# Fitting a minibinder to a charged site on a tRNA methyltransferase

How does a small protein grip a surface where lysines and arginines mingle with exposed hydrophobic side chains and a few acids? Charged groups attract opposite charges but are costly to pull out of water, while nonpolar groups need a close fit. This site on tRNA (guanine-N(7)-)-methyltransferase from Bacteroidota poses both problems.

The target sequence is: MAKRKKKQFAENKLFDHVIEPSFSEILNKKHELIGKWHQEVFKNDNPIVLELGCGKGEYSVGLGRKYPEKNFLGVDIKGNRIWRGAKTVHEEGLNNVAFLRSKVDFIDRFFAPDEVSEIWLTFSDPQPKKPRKRLTSDKYLDFYKGFLKKDGLIHLKTDNRLLFNYTLEQIQKHKFTLHFRSFDIYHEWDSIPSEMQKQLEIKTYYEQLFMGKGFRINYLCFSM

The starting minibinder, 63 residues long, is: MKIKFKDEKERLMFLEYIFDVSEDSEDYEDFYEDLEESGVVSNFFSEEEIKEYYKEFKEKQGR

The predicted pose of the binder on its target:
């Protein structure tokens, strides 16, 4: 059998909905797509929803199916993970889902002020020893302030209580608006508003793995 | 090595990138393929350097 991963990389290059900047395109400068995602990638004026650390793209694809009136951009460092979601988008003919292969540390290079309407942080690395690397640390919150619309929602879905509690502390420290929290969304399911249930019912490979190990799934929704 | 780093800050940015890829990699082949696709191997580091970094980073990760 030919090398599966190299075939996936080659196929990604053929997809118009997969963006793979080189280091020379973003090191110490802004990417050419800044301010142009509506025009050049999605070709509509619908809100752009960003998923950081999208993995195989199950959340971005799942939301894209449910919300044709929104655009979804999944970001991940690994091209073979992106390939799984990108292939599904191609096969189903979804017009509102795209992927960006990039390290999240470069995320401020891609978006103009107010270009992003919502952010999803799905099962991000809790970084138990390096709190400044967490995607809700001051470093990343400063990135989001640069491109997220005023009152734009940030969603955290995680199996990790340390990251959940840390993010609550960040919300309190910065006096952000907490819109919703749950320590165990599936135990509290009946009390979750139906529109939010629609978003939260999407399950990823990693979520199913964590639930099989008995982990509770936590959720936060806030705005800066 | 075909391209030299501008300064120590740039070199450390690339090393952090390599470390992050190694955390998500199943084995050396998986890791090398990602770095090759991103252009890190061909432009900034020799394959020999990359093998040494992989070994070092996996030891630090306890894997």
């Amino acid at each position: 059998m030919a090398k599966r991963k190299k075939k996936q990389f080659a196929e990604n290059k053929l997809f118009d909905h997969v963006i793979e900047p080189s280091f020379s395109e973003i090191l110490n400068k802004k990417h050419e797509l800044i301010g142009k995602w509506h025009q050049e990638v999605f070709k509509n004026d619908n809100p752009i929803v960003l998923e950081l650390g999208c993995g195989k793209g199950e959340y971005s694809v799942g939301l894209g199916r449910k919300y044709p009136e929104k655009n979804f951009l999944g970001v991940d460092i690994k091209g073979n993970r992106i390939w799984r979601g990108a292939k599904t988008v191609h096969e189903e003919g979804l017009n509102n889902v795209a992927f960006l292969r990039s390290k999240v540390d470069f995320i401020d290079r891609f978006f103009a002020p107010d270009e992003v309407s919502e952010i999803w942080l799905t099962f991000s690395d809790p970084q138990p020893k390096k709190p400044r690397k967490r995607l809700t640390s001051d470093k990343y919150l400063d990135f989001y302030k640069g491109f997220l619309k005023k009152d734009g929602l940030i969603h955290l879905k995680t199996d990790n209580r340390l990251l959940f509690n840390y993010t609550l502390e960040q919300i309190q420290k910065h006096k952000f608006t907490l819109h919703f929290r749950s320590f165990d969304i599936y135990h509290e399911w009946d009390s979750i508003p139906s529109e939010m249930q629609k978003q939260l019912e999407i399950k990823t490979y990693y979520e199913q793995l964590f639930m099989g190990k008995g982990f509770r799934i936590n959720y936060l929704c806030f705005s800066m | 090595m075909k391209i030299k780093f501008k300064d120590e800050k740039e070199r450390l940015m690339f090393l952090e990138y390599i470390f992050d890829v190694s955390e998500d990699s199943e084995d050396y082949e998986d890791f090398y393929e990602d770095l090759e696709e991103s252009g890190v191997v061909s432009n900034f580091f020799s394959e020999e350097e990359i093998k040494e970094y992989y070994k070092e980073f996996k030891e630090k990760q306890g894997r």

Every structure and every effect on binding described here is predicted by computation, not measured. Each mutant is built from, and compared with, the best design so far, called the template.

## Helix 1 and the neighboring loops

Problem: Binder M13, in helix 1, rests against target L27 and F106, while loop residue D24 contacts target K78 and forms a salt bridge with R81. With M13L and D24E, is the binder predicted to become less sticky?

Solution: No, about equally sticky, so the template stays. L13 only grazes target R109, while E24 keeps the R81 bridge and lies against I77 and K78. Gains and losses may offset each other.

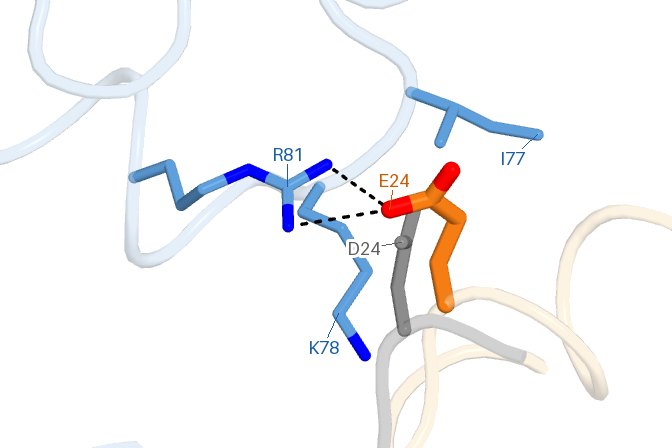
D24E beside target I77, K78 and R81, with the old side chain gray, the new one orange and target residues blue. These views use one predicted model apiece and draw its polar contacts as dashes; a bond that most other predictions lack is treated as absent in the text.

Problem: Binder D20, in helix 1, forms salt bridges with target K103 and K133. Where does D20E land relative to the template in predicted binding?

Solution: Below it. The mutant has no dependable modelled position. Since the charge is unchanged, the extra methylene probably places it less well between the lysines.

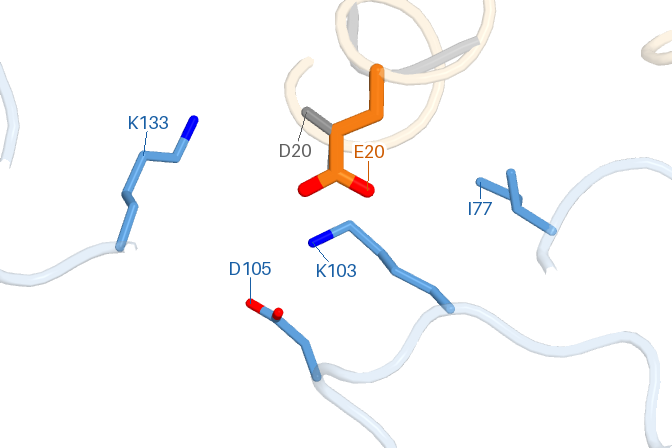
D20E, laid onto the template's pose, with target I77, K103, D105 and K133.

Problem: Binder Y17, in helix 1, lies against target F23, I77 and K103. Is Y17I, combined with D20E at the neighboring salt bridges, expected to improve or worsen binding?

Solution: Worsen it, and the new contacts are uncertain. Isoleucine may lack the ring's reach, but D20E is unfavorable alone, so Y17I cannot be judged separately.

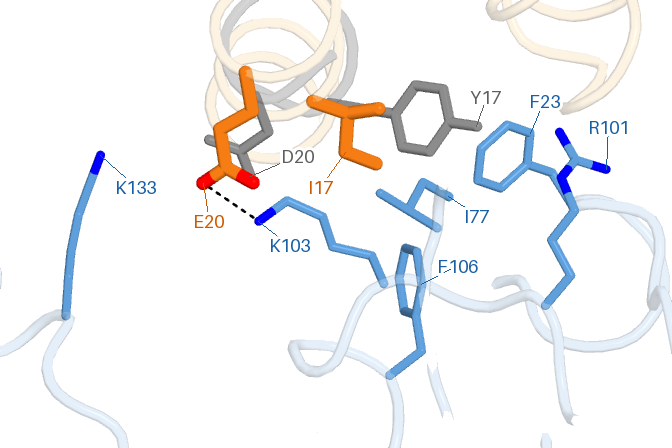
Y17I and D20E near target F23, I77, K103 and K133.

Problem: Binder E16 sits near a like charge, target D105, and E36 in helix 2 pairs with target K6. Would you classify E16Y with E36D as affinity-enhancing, affinity-reducing or neutral?

Solution: Affinity-reducing in the prediction, with no reliable bound structure. The shorter acid might reach K6 poorly, or the tyrosine might crowd its surroundings.

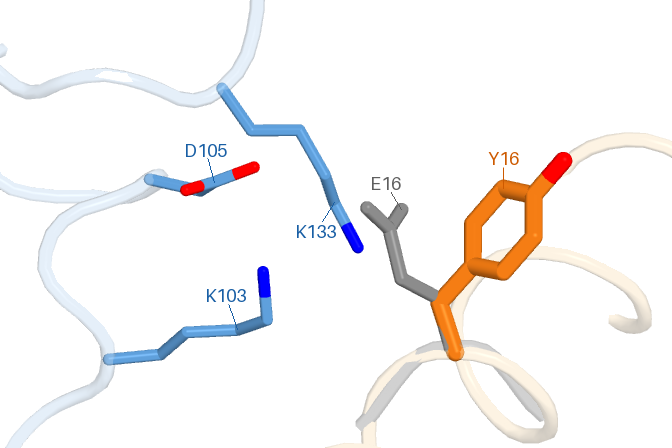
E16Y, superimposed on the template's pose, with target K103, D105 and K133.

Problem: Binder F5, in the loop before helix 1, has no lasting contact with the target. Does F5L make the binder less sticky?

Solution: No, it is predicted to be stickier, and this mutant becomes the template. L5 only brushes target F23 and L27, but binder I3 now meets F23, and binder E10 hydrogen-bonds to target N28. Some contacts, including salt bridges, are lost elsewhere. The benefit may be indirect, with the smaller residue letting its neighbors settle.

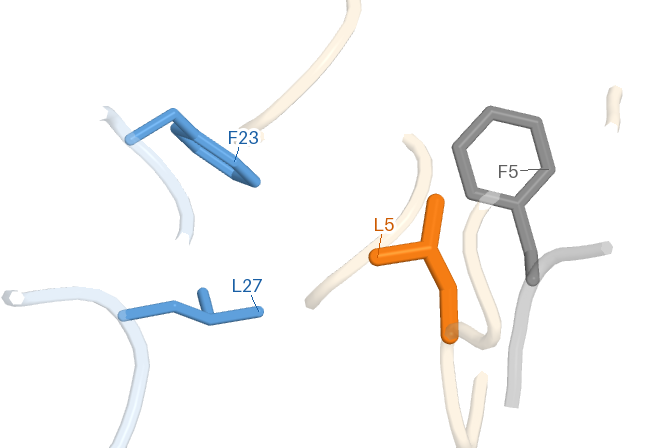
F5L beside target F23 and L27.

Problem: In this template, binder E16 pairs with target K133 while remaining near D105, and binder Y17 covers target F23 and I77. Where does a mutant with E16S and Y17V land?

Solution: Far below the template in predicted binding, without a trustworthy docking arrangement. Both mutants that replace Y17 with a small branched residue fare poorly, suggesting that the ring matters, though neither isolates it.

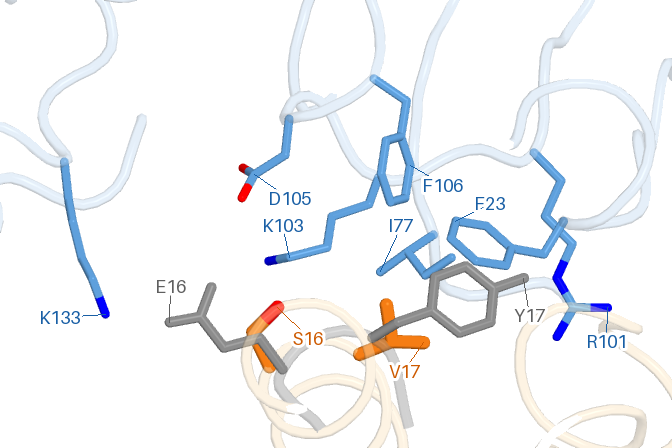
E16S and Y17V near target F23, I77, D105 and K133.

Problem: Binder E23, in the loop between helices 1 and 2, leans on target K78 and forms a salt bridge with R81. Does E23Q improve or worsen predicted binding?

Solution: It worsens it greatly, leaving the binder's placement unclear. Glutamine is similar in size but neutral, so negative charge probably matters beside this basic patch.

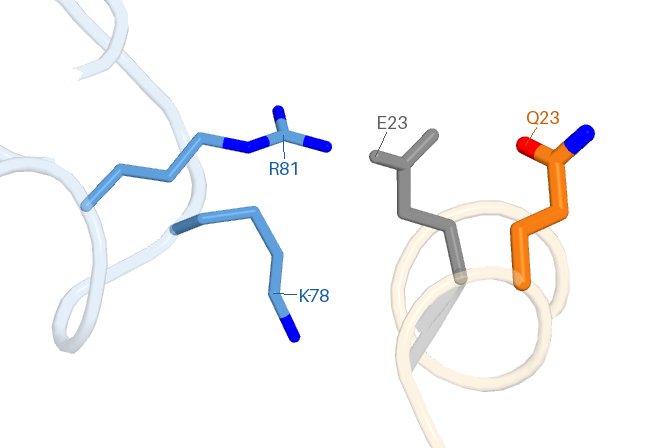
E23Q, laid onto the template's pose, with target K78 and R81.

Problem: Binder M13 still rests on target L27 and F106. Is M13E affinity-enhancing, affinity-reducing or neutral?

Solution: Strongly affinity-reducing, as computed, and no convincing complex emerges. Leucine is tolerated here alongside D24E, so the likely trouble is pressing a charge against hydrophobic side chains.

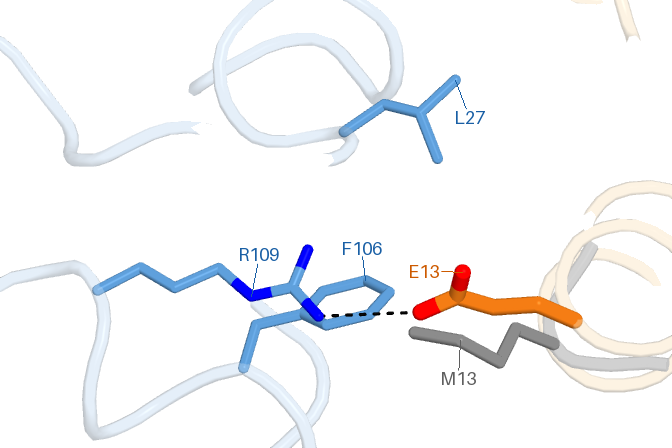
M13E with target L27, F106 and R109.

## Helix 2 and the surface around target F9

Problem: Binder E33, in helix 2, skims target A2, K6 and F9, while binder loop residue F45 makes no persistent target contact. With E33L and F45D, does the binder become less sticky?

Solution: No, it is modelled as stickier, and both substitutions enter the template. L33 nestles against target A2, K5, K6 and F9, while D45 still has no regular partner. Leucine plausibly suits the aromatic ring and the lysines' hydrocarbon stems, although D45 could also help by adding negative charge to the binder.

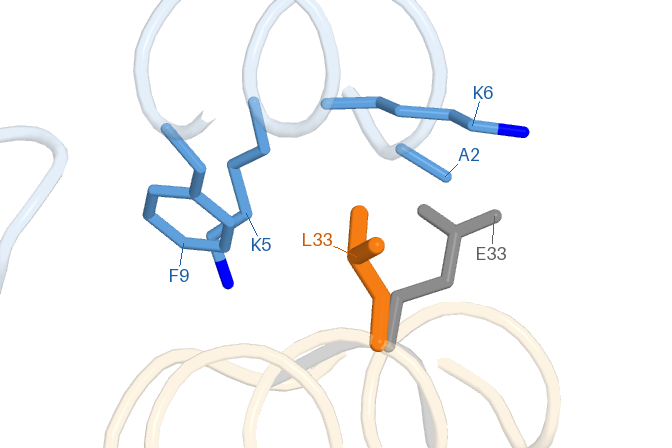
E33L with target A2, K5, K6 and F9.

Problem: Binder L33 now sits on that patch of the target's N-terminal helix. Where does L33K land relative to the template?

Solution: Far below it in predicted affinity, with contacts too uncertain to describe. The added positive charge is probably repelled by target K5 and K6.

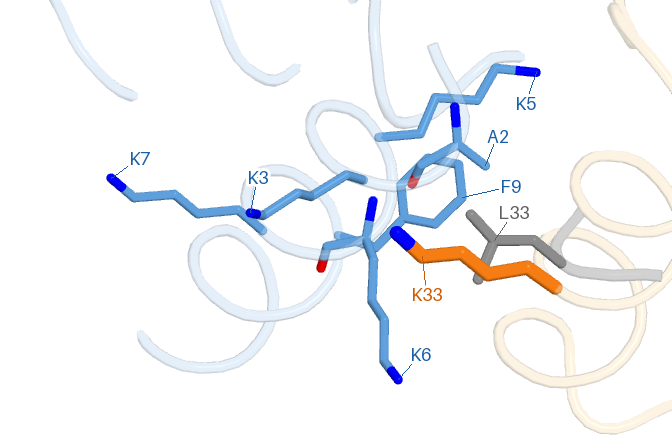
L33K, superimposed on the template's pose, with target A2, K3, K5, K6, K7 and F9.

Problem: Binder E37, in helix 2, touches target F9 and forms a salt bridge with R101, but lies near the acidic E20. Does E37Q improve or worsen binding?

Solution: Neither; the prediction looks neutral, and E37 stays. Q37 still touches target F9 and R101 and hydrogen-bonds to E20 and R101. Those bonds, with relief from repulsion, may repay the lost salt bridge.

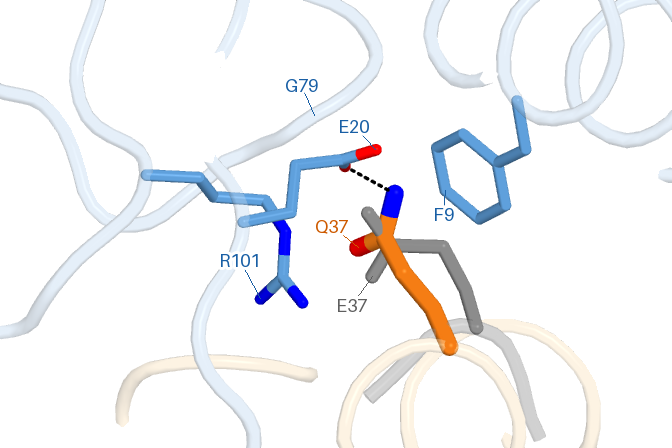
E37Q with target F9, E20, G79 and R101.

Problem: L33Y puts an aromatic ring where the binder's leucine meets target A2, K5, K6 and F9. How would you classify its effect on predicted affinity?

Solution: Neutral, so leucine is retained. Y33 rests on target A2 and K6. Its narrower coverage seems sufficient, suggesting that this position accepts uncharged, largely nonpolar side chains of different shapes.

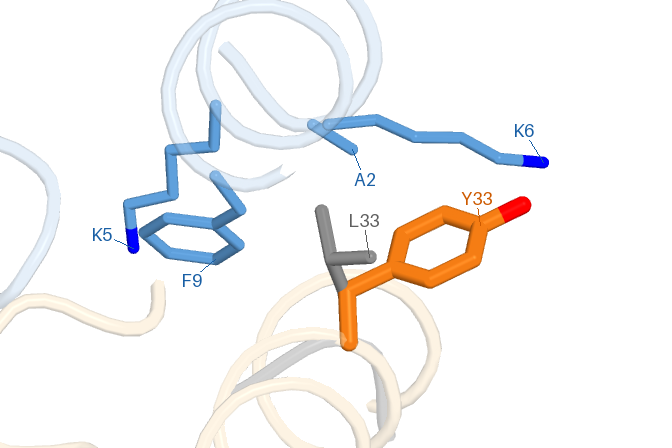
L33Y with target A2, K5, K6 and F9.

Problem: Binder S38, in helix 2, makes only glancing contact with target F23 and R101. Does S38Y make the binder less sticky?

Solution: No, it is predicted to be stickier, and it becomes the template. Y38 lies against target I77 and R101 and hydrogen-bonds to the backbone of I77 and G79. Tyrosine likely spans a gap that serine cannot, filling it with a ring while delivering a hydroxyl to the far side. Elsewhere, binder V40 gains contact with target F23, and binder Y17 leaves I77.

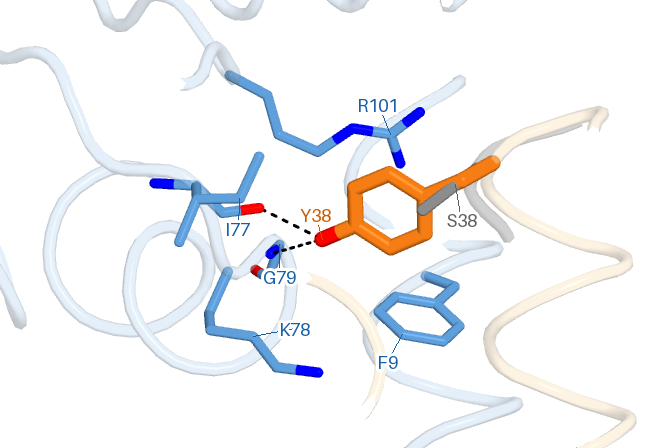
S38Y with target F9, I77, K78, G79 and R101.

## The connecting loop and its flanking helices

Problem: Binder S22, at the end of helix 1, just grazes target K78. Where does S22Q land relative to the template?

Solution: On par in predicted binding, so it is not carried forward. Q22 finds no stable partner. Binder Y17 regains target I77 and K103, while binder E23 loses its bridge to target R81. E23's charge may therefore matter more than that particular pairing.

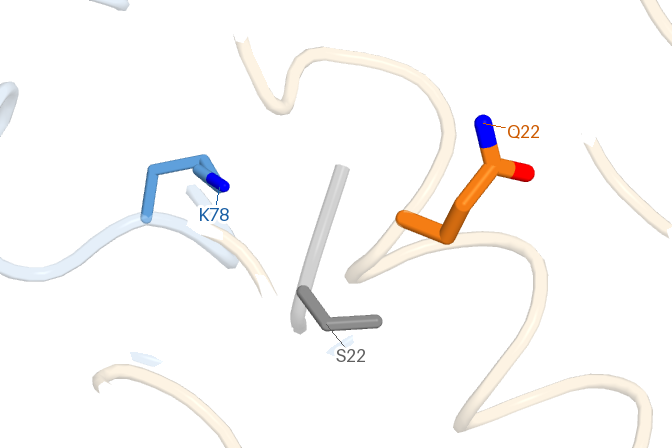
S22Q beside target K78.

Problem: Binder D30, in helix 2, forms a salt bridge with target K5. Is D30I expected to improve or worsen binding?

Solution: Worsen it sharply, and the binder cannot be placed reliably. Isoleucine cannot pair with the lysine's charged tip, which probably explains why a hydrophobic residue suits position 33 but not this one, a turn away.

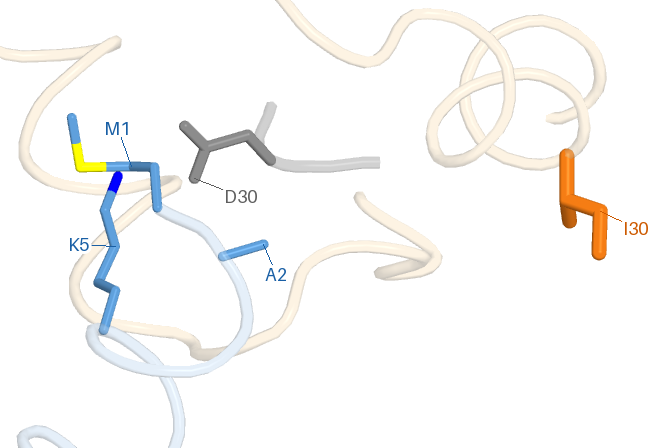
D30I, laid onto the template's pose, with target M1, A2 and K5.

Problem: Binder L33 covers target A2, K5, K6 and F9, and binder Y38 engages target I77, G79 and R101. Is L33E with Y38T affinity-enhancing, affinity-reducing or neutral?

Solution: Strongly affinity-reducing in the model. E33 keeps only target A2 and K6, while T38 scarcely reaches R101 and lacks the hydrogen bonds to the backbone. Binder D24 also loses its salt bridges. Reduced packing at both positions probably contributes, in unknown shares.

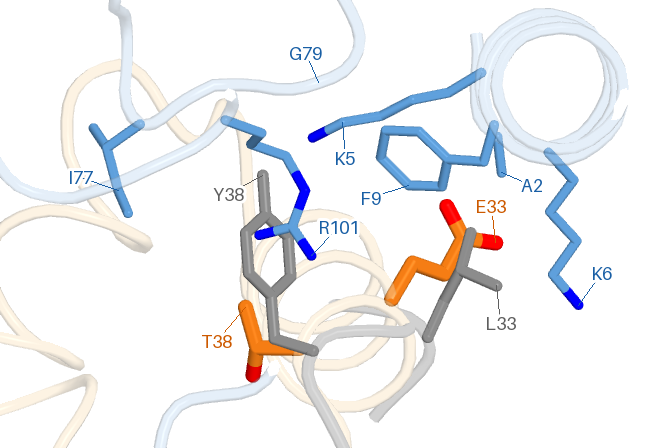
L33E and Y38T with target A2, K5, K6, F9, I77, G79 and R101.

Problem: Binder E16 remains near target D105, while binder D24 pairs with target K5 and K78 and hydrogen-bonds to N80. With E16D and D24P, does the binder become less sticky?

Solution: No, it is computed to be about equally sticky, and the template stands. D16 lightly touches target K103, and P24 brushes K5, K78 and R81. The contacts do not explain why losing those salt bridges costs so little.

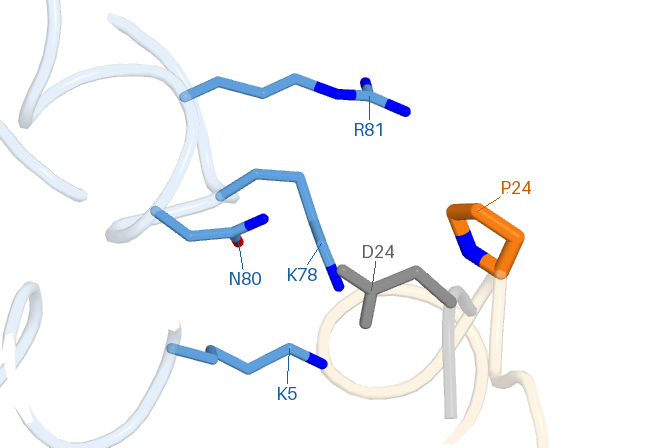
D24P with target K5, K78, N80 and R81.

## The whole interface

The best design carries F5L, E33L, S38Y and F45D. It ranks far above the start in predicted binding, and its interface is modelled with confidence.

Its sequence is: MKIKLKDEKERLMFLEYIFDVSEDSEDYEDFYLDLEEYGVVSNFDSEEEIKEYYKEFKEKQGR

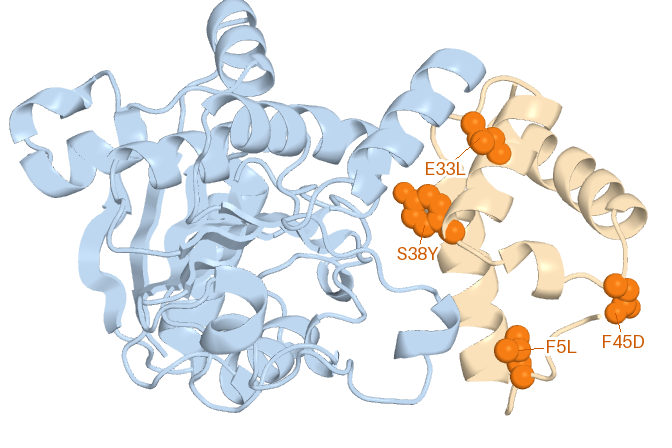
The final complex, with the target pale blue, the binder pale orange and side chains that differ from the start as orange spheres.

The predictions favor an acidic binder with well-placed nonpolar side chains. Binder D20, E23 and D30 face target K103, R81 and K5, respectively, and each is sensitive to substitution, D20 even to a longer acid. Binder D34 also pairs with target K5 and K78, though it is not varied.

On helix 1, the predictions favor a hydrophobic residue at 13 against target L27 and F106, and probably an aromatic ring at 17 against F23. On helix 2, they favor leucine or tyrosine at 33 against the target's N-terminal helix, and tyrosine at 38 to reach the backbone of target I77 and G79. Leucine is preferred to phenylalanine at binder position 5, while 22, 24 and 37 tolerate the substitutions tried.

For predicted affinity, avoid an acid at binder position 13, a positive charge at 33, extra length at 20, and loss of the negative charge at 23 or 30.